Biochemist: The target is the divalent-cation tolerance protein CutA from Methanoregulaceae: MTKKSGLVVILSTTAPEEAPVIAEKLVAEHLVACVNILPVRSIYRWQEKTCDDEEQLLIMKTTEENAGTVTTAIKKLHSYVVPEIIVLPVTGGYPPYLGWVARETGSRNQGLQA

The starting antibody Fv, numbered sequentially along each chain, is: VH: QVQLKESGPGLVAPSQSLSITCTVSGFSLSDYVINWVRQPPGKGLEWLGMILTMGTTVYNSALKSRLSISKDNSKSQVFLKMNSLHTDDTARYYCARGSLTSFDYWGQGTTLTVSS VL: DIQMTQSPASLSASVGETVTITCRASGNDNNNVAWYQQKQGKSPQLLVYYDDKLADGVPSRFSGSGSGTQYSLKINSLQPEDFGSYYCQHSSVLSETFGGGTKLEIK

Modelled complex:
Amino acid sequence: MTKKSGLVVILSTTAPEEAPVIAEKLVAEHLVACVNILPVRSIYRWQEKTCDDEEQLLIMKTTEENAGTVTTAIKKLHSYVVPEIIVLPVTGGYPPYLGWVARETGSRNQGLQA
Amino acid sequence: QVQLKESGPGLVAPSQSLSITCTVSGFSLSDYVINWVRQPPGKGLEWLGMILTMGTTVYNSALKSRLSISKDNSKSQVFLKMNSLHTDDTARYYCARGSLTSFDYWGQGTTLTVSS
Amino acid sequence: DIQMTQSPASLSASVGETVTITCRASGNDNNNVAWYQQKQGKSPQLLVYYDDKLADGVPSRFSGSGSGTQYSLKINSLQPEDFGSYYCQHSSVLSETFGGGTKLEIK
């Protein structure tokens, strides 16, 4: 695994009611190919308090090229002042799947919906 | 050419229900979010809610109990239903195509008057 | 929910002048303001999104700016076709909120 695939996974957590809206908007804009949504329990400190929240984790697959745009979009949509947004490189995977991710996010093609 | 067109009953009595249809062309409802916005005569804009590409709905919290948004992708139609109408619901009703955080194409609107 | 306080409610200016319309958000949330123009009897049209990005086909005399809770739409060198109403919009994932509007009249 010495070569990068040019793909990333982006992780973000959000309120349960926000997760499907963020996911649908990002996929519709072809900014990400896929979003997995998982319920999580988040334990953290914020403003000198220990918090224990039920949230949803978004696991998003996209290109390195799109990562900045996706990060900006999540920031603009997110209700949290400091949202969790983490970018992880994809160092390998099943080539047909990786190819599909790149195709779905390589360009925004409004006329390709057919 | 992207187009949206609203159609509705025009005049409805108080306490009855409203149904307005937004018919779209030049794009697919499977690719775009549709928002509903109203504007009372001489007043500003009020967002009512939206329906996302996979059918998730989000409503203005002040109106949520009276609103229902649905769509039929095969007919290129989005439907706004509002129950328990008051005279304060008199307004021009718009559907608008959503991009990520803004509304890039608007219909011409249809006027609803709520009057006995 | 974030509230948007838009000012002024009305504004008169001459062709060629520069005007500024402002919106103040009731809280600070990651800069997400759009601006719309509505000419009398017409539907709103998008001018600016993401605080400062011009929509396609919008003349460069329009500009958006702002950060934190303060946002502005500036119109340089007013043209006769610029009169009408202007609205700011705050967008979050679950809510859209419009400012009260500004009516721009040409002297």

Structural biologist: All structures and binding changes here come from computation rather than measurement.

Biochemist: VL V93 lies against the target's E18, V21, I22 and L77, and makes a backbone hydrogen bond with L77. What does V93P do?

Structural biologist: The predicted effect is positive, making this the best design so far. Proline keeps E18 and I22 and reaches H78 and S79, but loses the hydrogen bond. Its ring may steady the loop, though the contacts alone don't explain the gain.

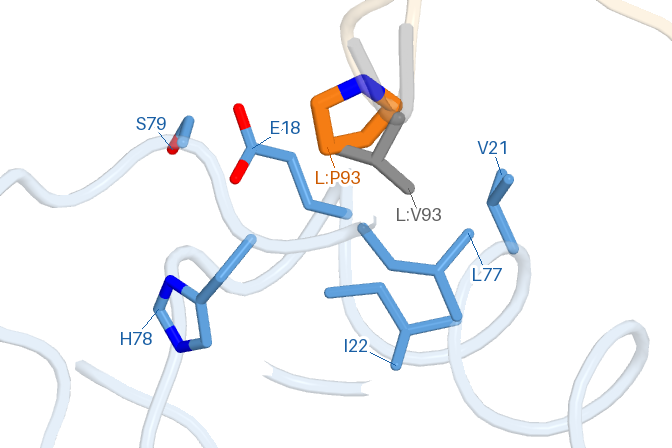
VL V93P near target E18, I22, L77 and S79, with the old side chain gray, the new one orange and target residues blue. These views use one predicted model apiece and draw its polar contacts as dashes; only those that persist from model to model count as bonds in the text.

Biochemist: VH S99, in CDR-H3, only grazes the target's E29. What about S99R?

Structural biologist: This replacement also has a positive predicted effect and is carried forward. Arginine forms a salt bridge with E29, which probably outweighs having the target's positive R108 nearby.

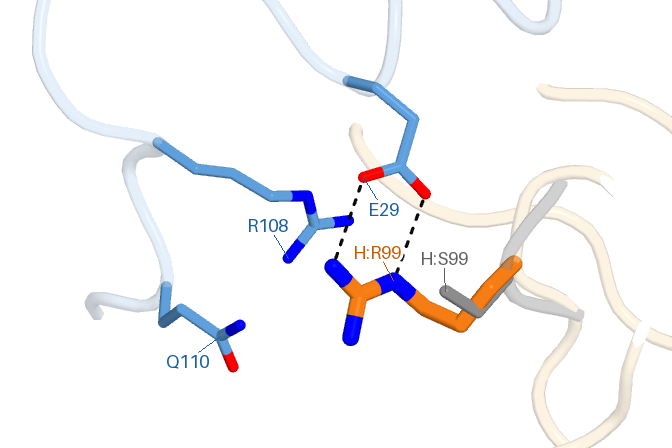
VH S99R with target E29, R108 and Q110.

Biochemist: Take VH R99H/T101F with VL N30W. R99 has that salt bridge, and T101 touches the target's K76. N30 hydrogen-bonds to the target's backbone at K75, H78 and Y80.

Structural biologist: The predicted effect is strongly negative, and the variant is dropped. The model cannot place it reliably, so its contacts are unknown. Losing polar partners while adding two bulky rings could be responsible, but no single replacement can be blamed.

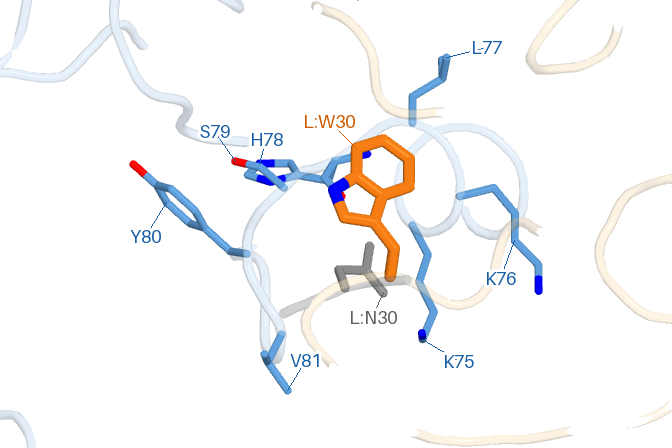
VL N30W overlaid on the earlier design's pose, beside target K75 through V81.

Biochemist: In the best design so far, VL P93 rests on the target's E18, I22, L77 and S79. How does P93F compare?

Structural biologist: Its predicted effect is neutral, so proline stays. Phenylalanine reaches V21, I74 and H78 and restores the backbone bond to L77. The pocket apparently accepts a larger group without rewarding it.

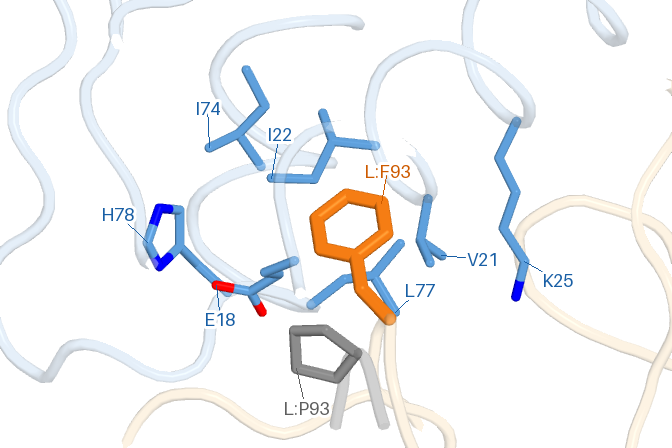
VL P93F among target E18, V21, I22, I74, L77 and H78.

Biochemist: VL D29 just brushes the target's V81. And D29I?

Structural biologist: Predicted binding is essentially unchanged, and aspartate remains. Isoleucine finds no lasting contact, so its hydrophobic surface probably goes unused.

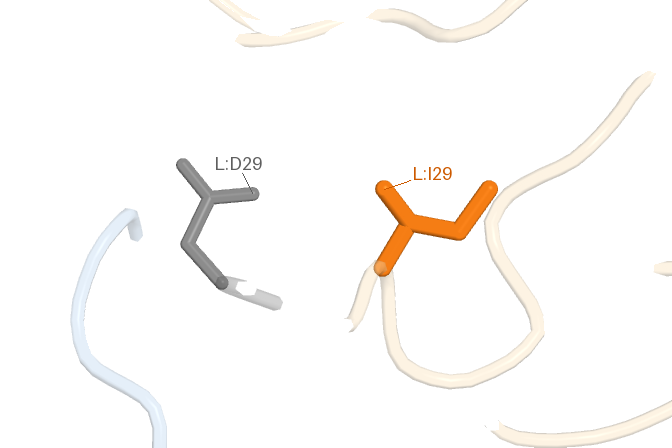
VL D29I, with the old binder overlaid on the new pose and no target residue close enough to draw.

Biochemist: VH Y32, in CDR-H1, leans on the target's R108. What happens with Y32H?

Structural biologist: The prediction is neutral, and tyrosine is kept. Histidine has no consistent partner, which suggests that the R108 contact contributes little.

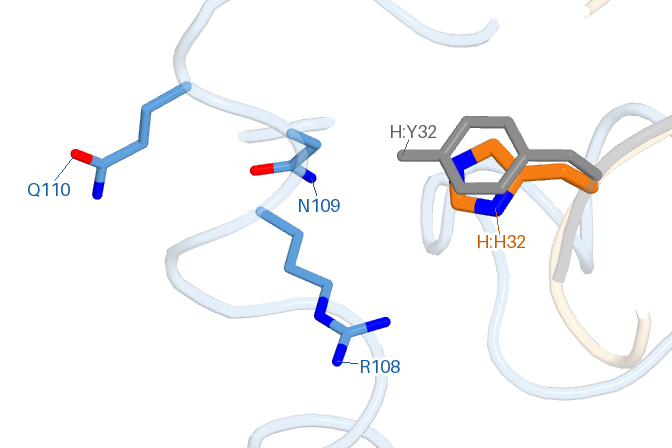
VH Y32H near target R108, N109 and Q110.

Biochemist: VH R99 pairs with the target's E29 and sits near R108. What if R99E reverses its charge?

Structural biologist: That has a large negative predicted effect, so arginine stays. The salt bridge gives way to neighboring negative charges. Together with S99R, this suggests that E29 dictates the preferred charge here, more than R108 does.

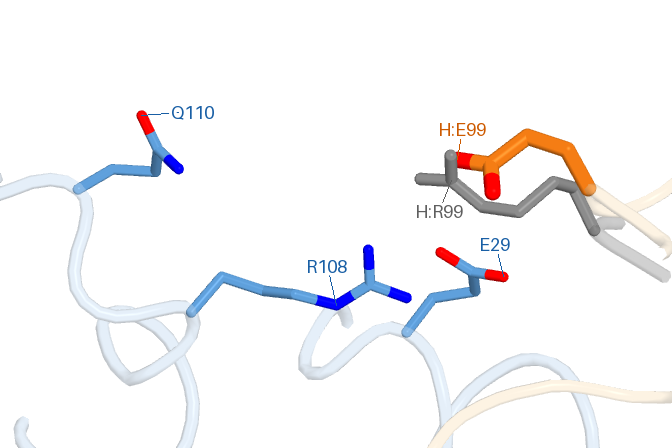
VH R99E with target E29, R108 and Q110.

Biochemist: Consider VH G26L/F27L/T53D. G26 and F27 have no regular target contact, while T53 skims the target's E24 and A28.

Structural biologist: Together they are predicted to be neutral, and none is retained. Neither leucine engages the target. D53 sits more closely against E24 and A28, but brings its charge near E24's. Packing and repulsion may cancel, though the combination hides individual effects.

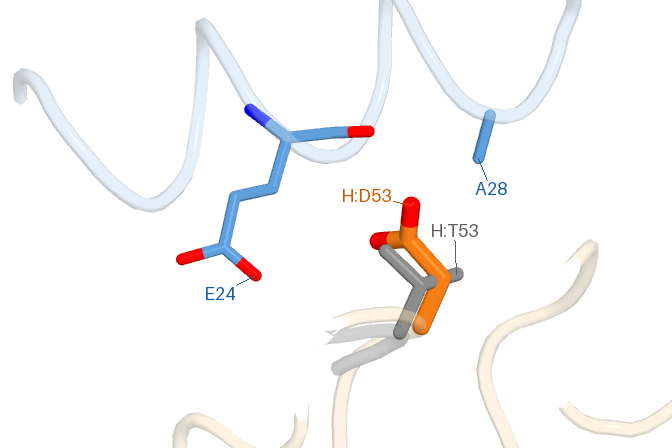
VH T53D beside target E24 and A28.

Biochemist: Back at VL P93, against the target's E18, I22, L77 and S79, what does P93M give?

Structural biologist: No appreciable predicted change, so proline holds its place. Methionine extends to T14 and H78 and regains the L77 backbone bond. As with phenylalanine, a different nonpolar shape seems to serve equally well.

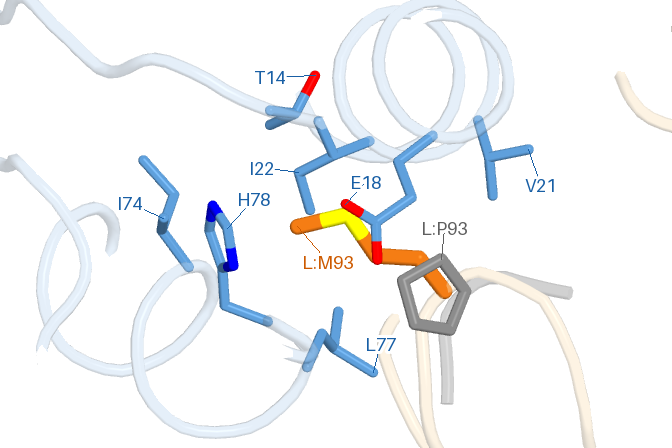
VL P93M among target T14, E18, I22, L77 and H78.

Biochemist: Y32F removes the hydroxyl from the VH tyrosine touching the target's R108. Does it matter?

Structural biologist: The predicted effect is negligible, and Y32 remains. Phenylalanine makes only glancing contact with N109, again suggesting that R108 is a dispensable partner.

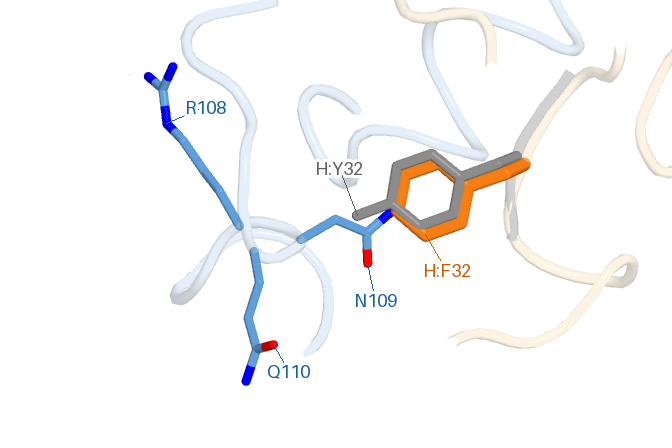
VH Y32F near target R108, N109 and Q110.

Biochemist: VH M50, in CDR-H2, lies against the target's K25. How does M50I fare?

Structural biologist: It comes out neutral in the prediction, and methionine is kept. The shorter, branched isoleucine scarcely reaches K25. VH V33 and L100 also cover that lysine, which may explain the tolerance.

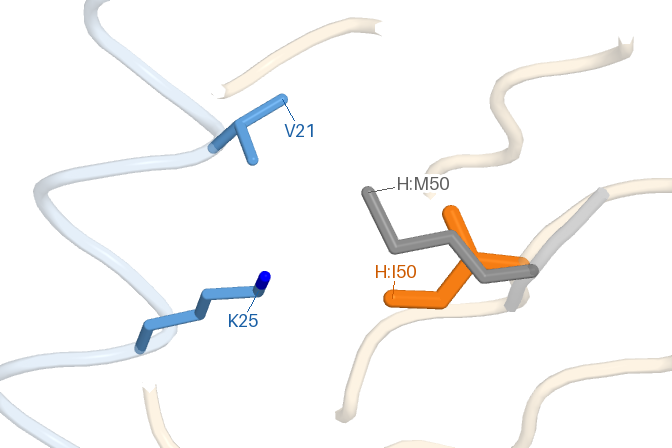
VH M50I with target V21 and K25.

Biochemist: What about VH T53P/T56R with VL N31D? T53 skims the target's E24 and A28, T56 hydrogen-bonds to E24, and N31 has no stable contact.

Structural biologist: The predicted effect is positive, and all three enter the best design so far. VH R56 forms a salt bridge with E24 and lies against P20, while P53 only brushes A28. VL D31 gains a salt bridge with K75 and a backbone hydrogen bond to K76. Better charge matching is a plausible reason, but this variant cannot apportion the credit.

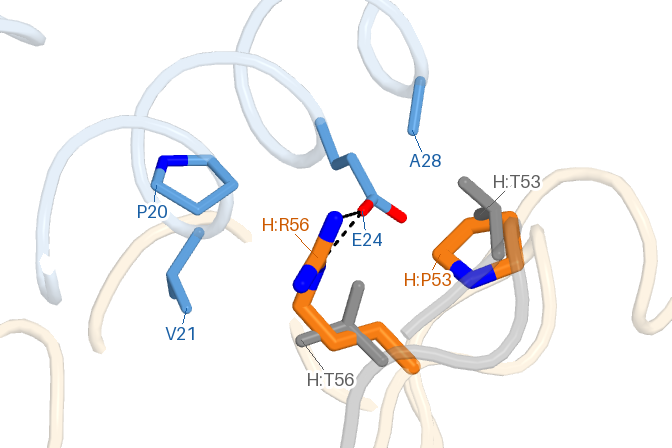
VH T56R/T53P with target P20, V21, E24 and A28.

Biochemist: VL D29 still grazes the target's V81. What does D29N do?

Structural biologist: Its predicted effect is neutral, leaving aspartate in place. Asparagine makes the same faint contact, so charge seems unimportant at this peripheral position.

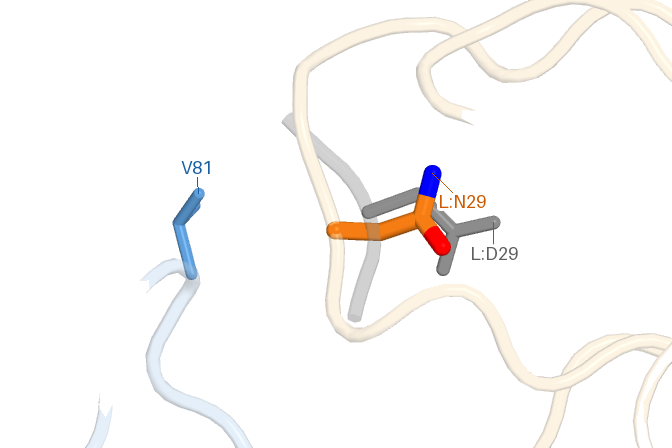
VL D29N beside target V81.

Biochemist: VH R56 touches the target's P20 and pairs with E24. And R56L?

Structural biologist: Predicted binding stays about level, and arginine is retained. Leucine gives up the salt bridge but covers P20 and V21. Hydrophobic contact may compensate, or the bridge may be worth little. Either way, a positive charge looks optional here.

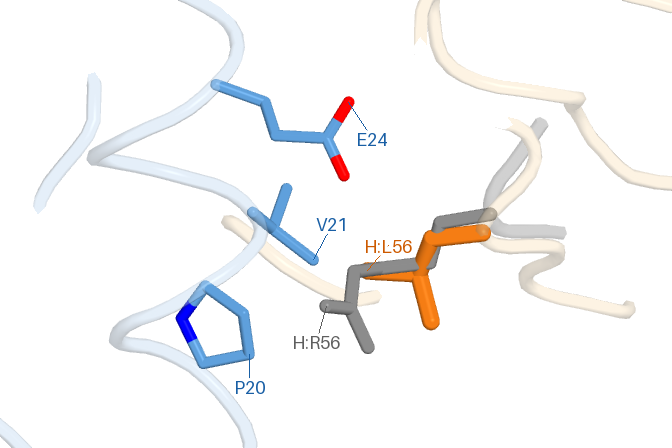
VH R56L with target P20, V21 and E24.

Biochemist: VH D31 lightly touches the target's A28. What comes of D31G?

Structural biologist: The predicted effect is neutral, so D31 stays. Glycine's backbone hydrogen-bonds to R108, another contact with that residue that seems to add little.

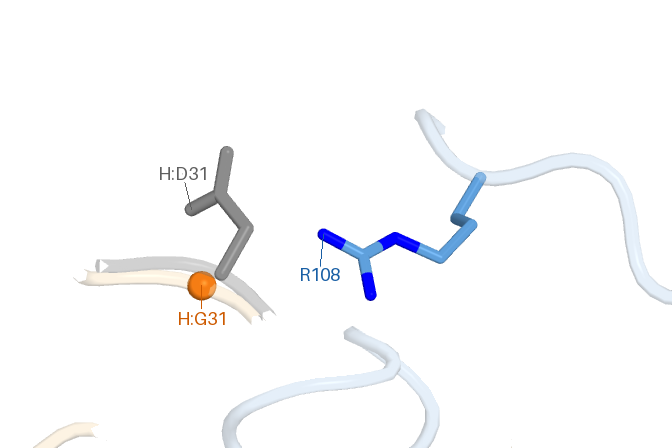
VH D31G beside target R108.

Biochemist: Which design is best overall?

Structural biologist: The one with VH T53P/T56R/S99R and VL N31D/V93P. Its predicted binding is far better than the starting design's, and its interface is modelled with confidence. Its sequence is: VH: QVQLKESGPGLVAPSQSLSITCTVSGFSLSDYVINWVRQPPGKGLEWLGMILPMGRTVYNSALKSRLSISKDNSKSQVFLKMNSLHTDDTARYYCARGRLTSFDYWGQGTTLTVSS VL: DIQMTQSPASLSASVGETVTITCRASGNDNDNVAWYQQKQGKSPQLLVYYDDKLADGVPSRFSGSGSGTQYSLKINSLQPEDFGSYYCQHSSPLSETFGGGTKLEIK

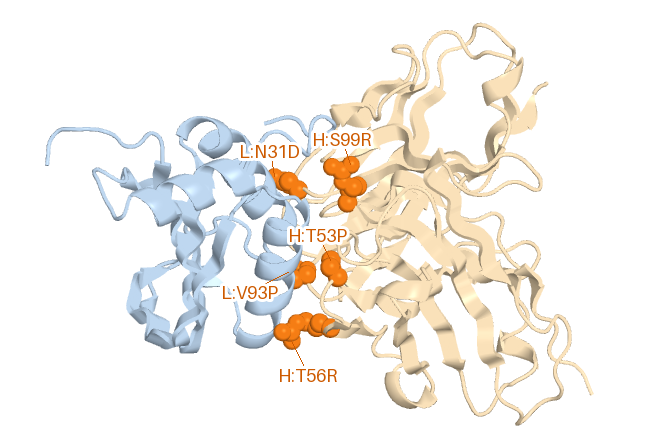
The final complex, with the target pale blue, the binder pale orange and side chains that differ from the start as orange spheres.

Biochemist: What does this target want from a binder?

Structural biologist: The predictions favor complementary charges around nonpolar contacts. The clearest preference is arginine at VH 99, facing the target's E29. Beside it, VH L100 lies across the target's K25, L31, L77 and L112. VL 93 suits proline, phenylalanine or methionine against the target's E18, I22 and L77. VH 56 accepts arginine or leucine, both reaching the target's P20.

The target's K75 and K76 are met by the acidic VL D31 and D51, while VL N30 and N32 hydrogen-bond to the nearby target backbone. Those roles rest mainly on modelled contacts, since none of the four is tested alone.

The predictions argue against an acid at VH 99, and against removing that arginine while adding bulky rings at VH 101 and VL 30. The replacements tried at VL 29 and VH 31, 32 and 50 bring no predicted gain, and neither does extra bulk at VL 93.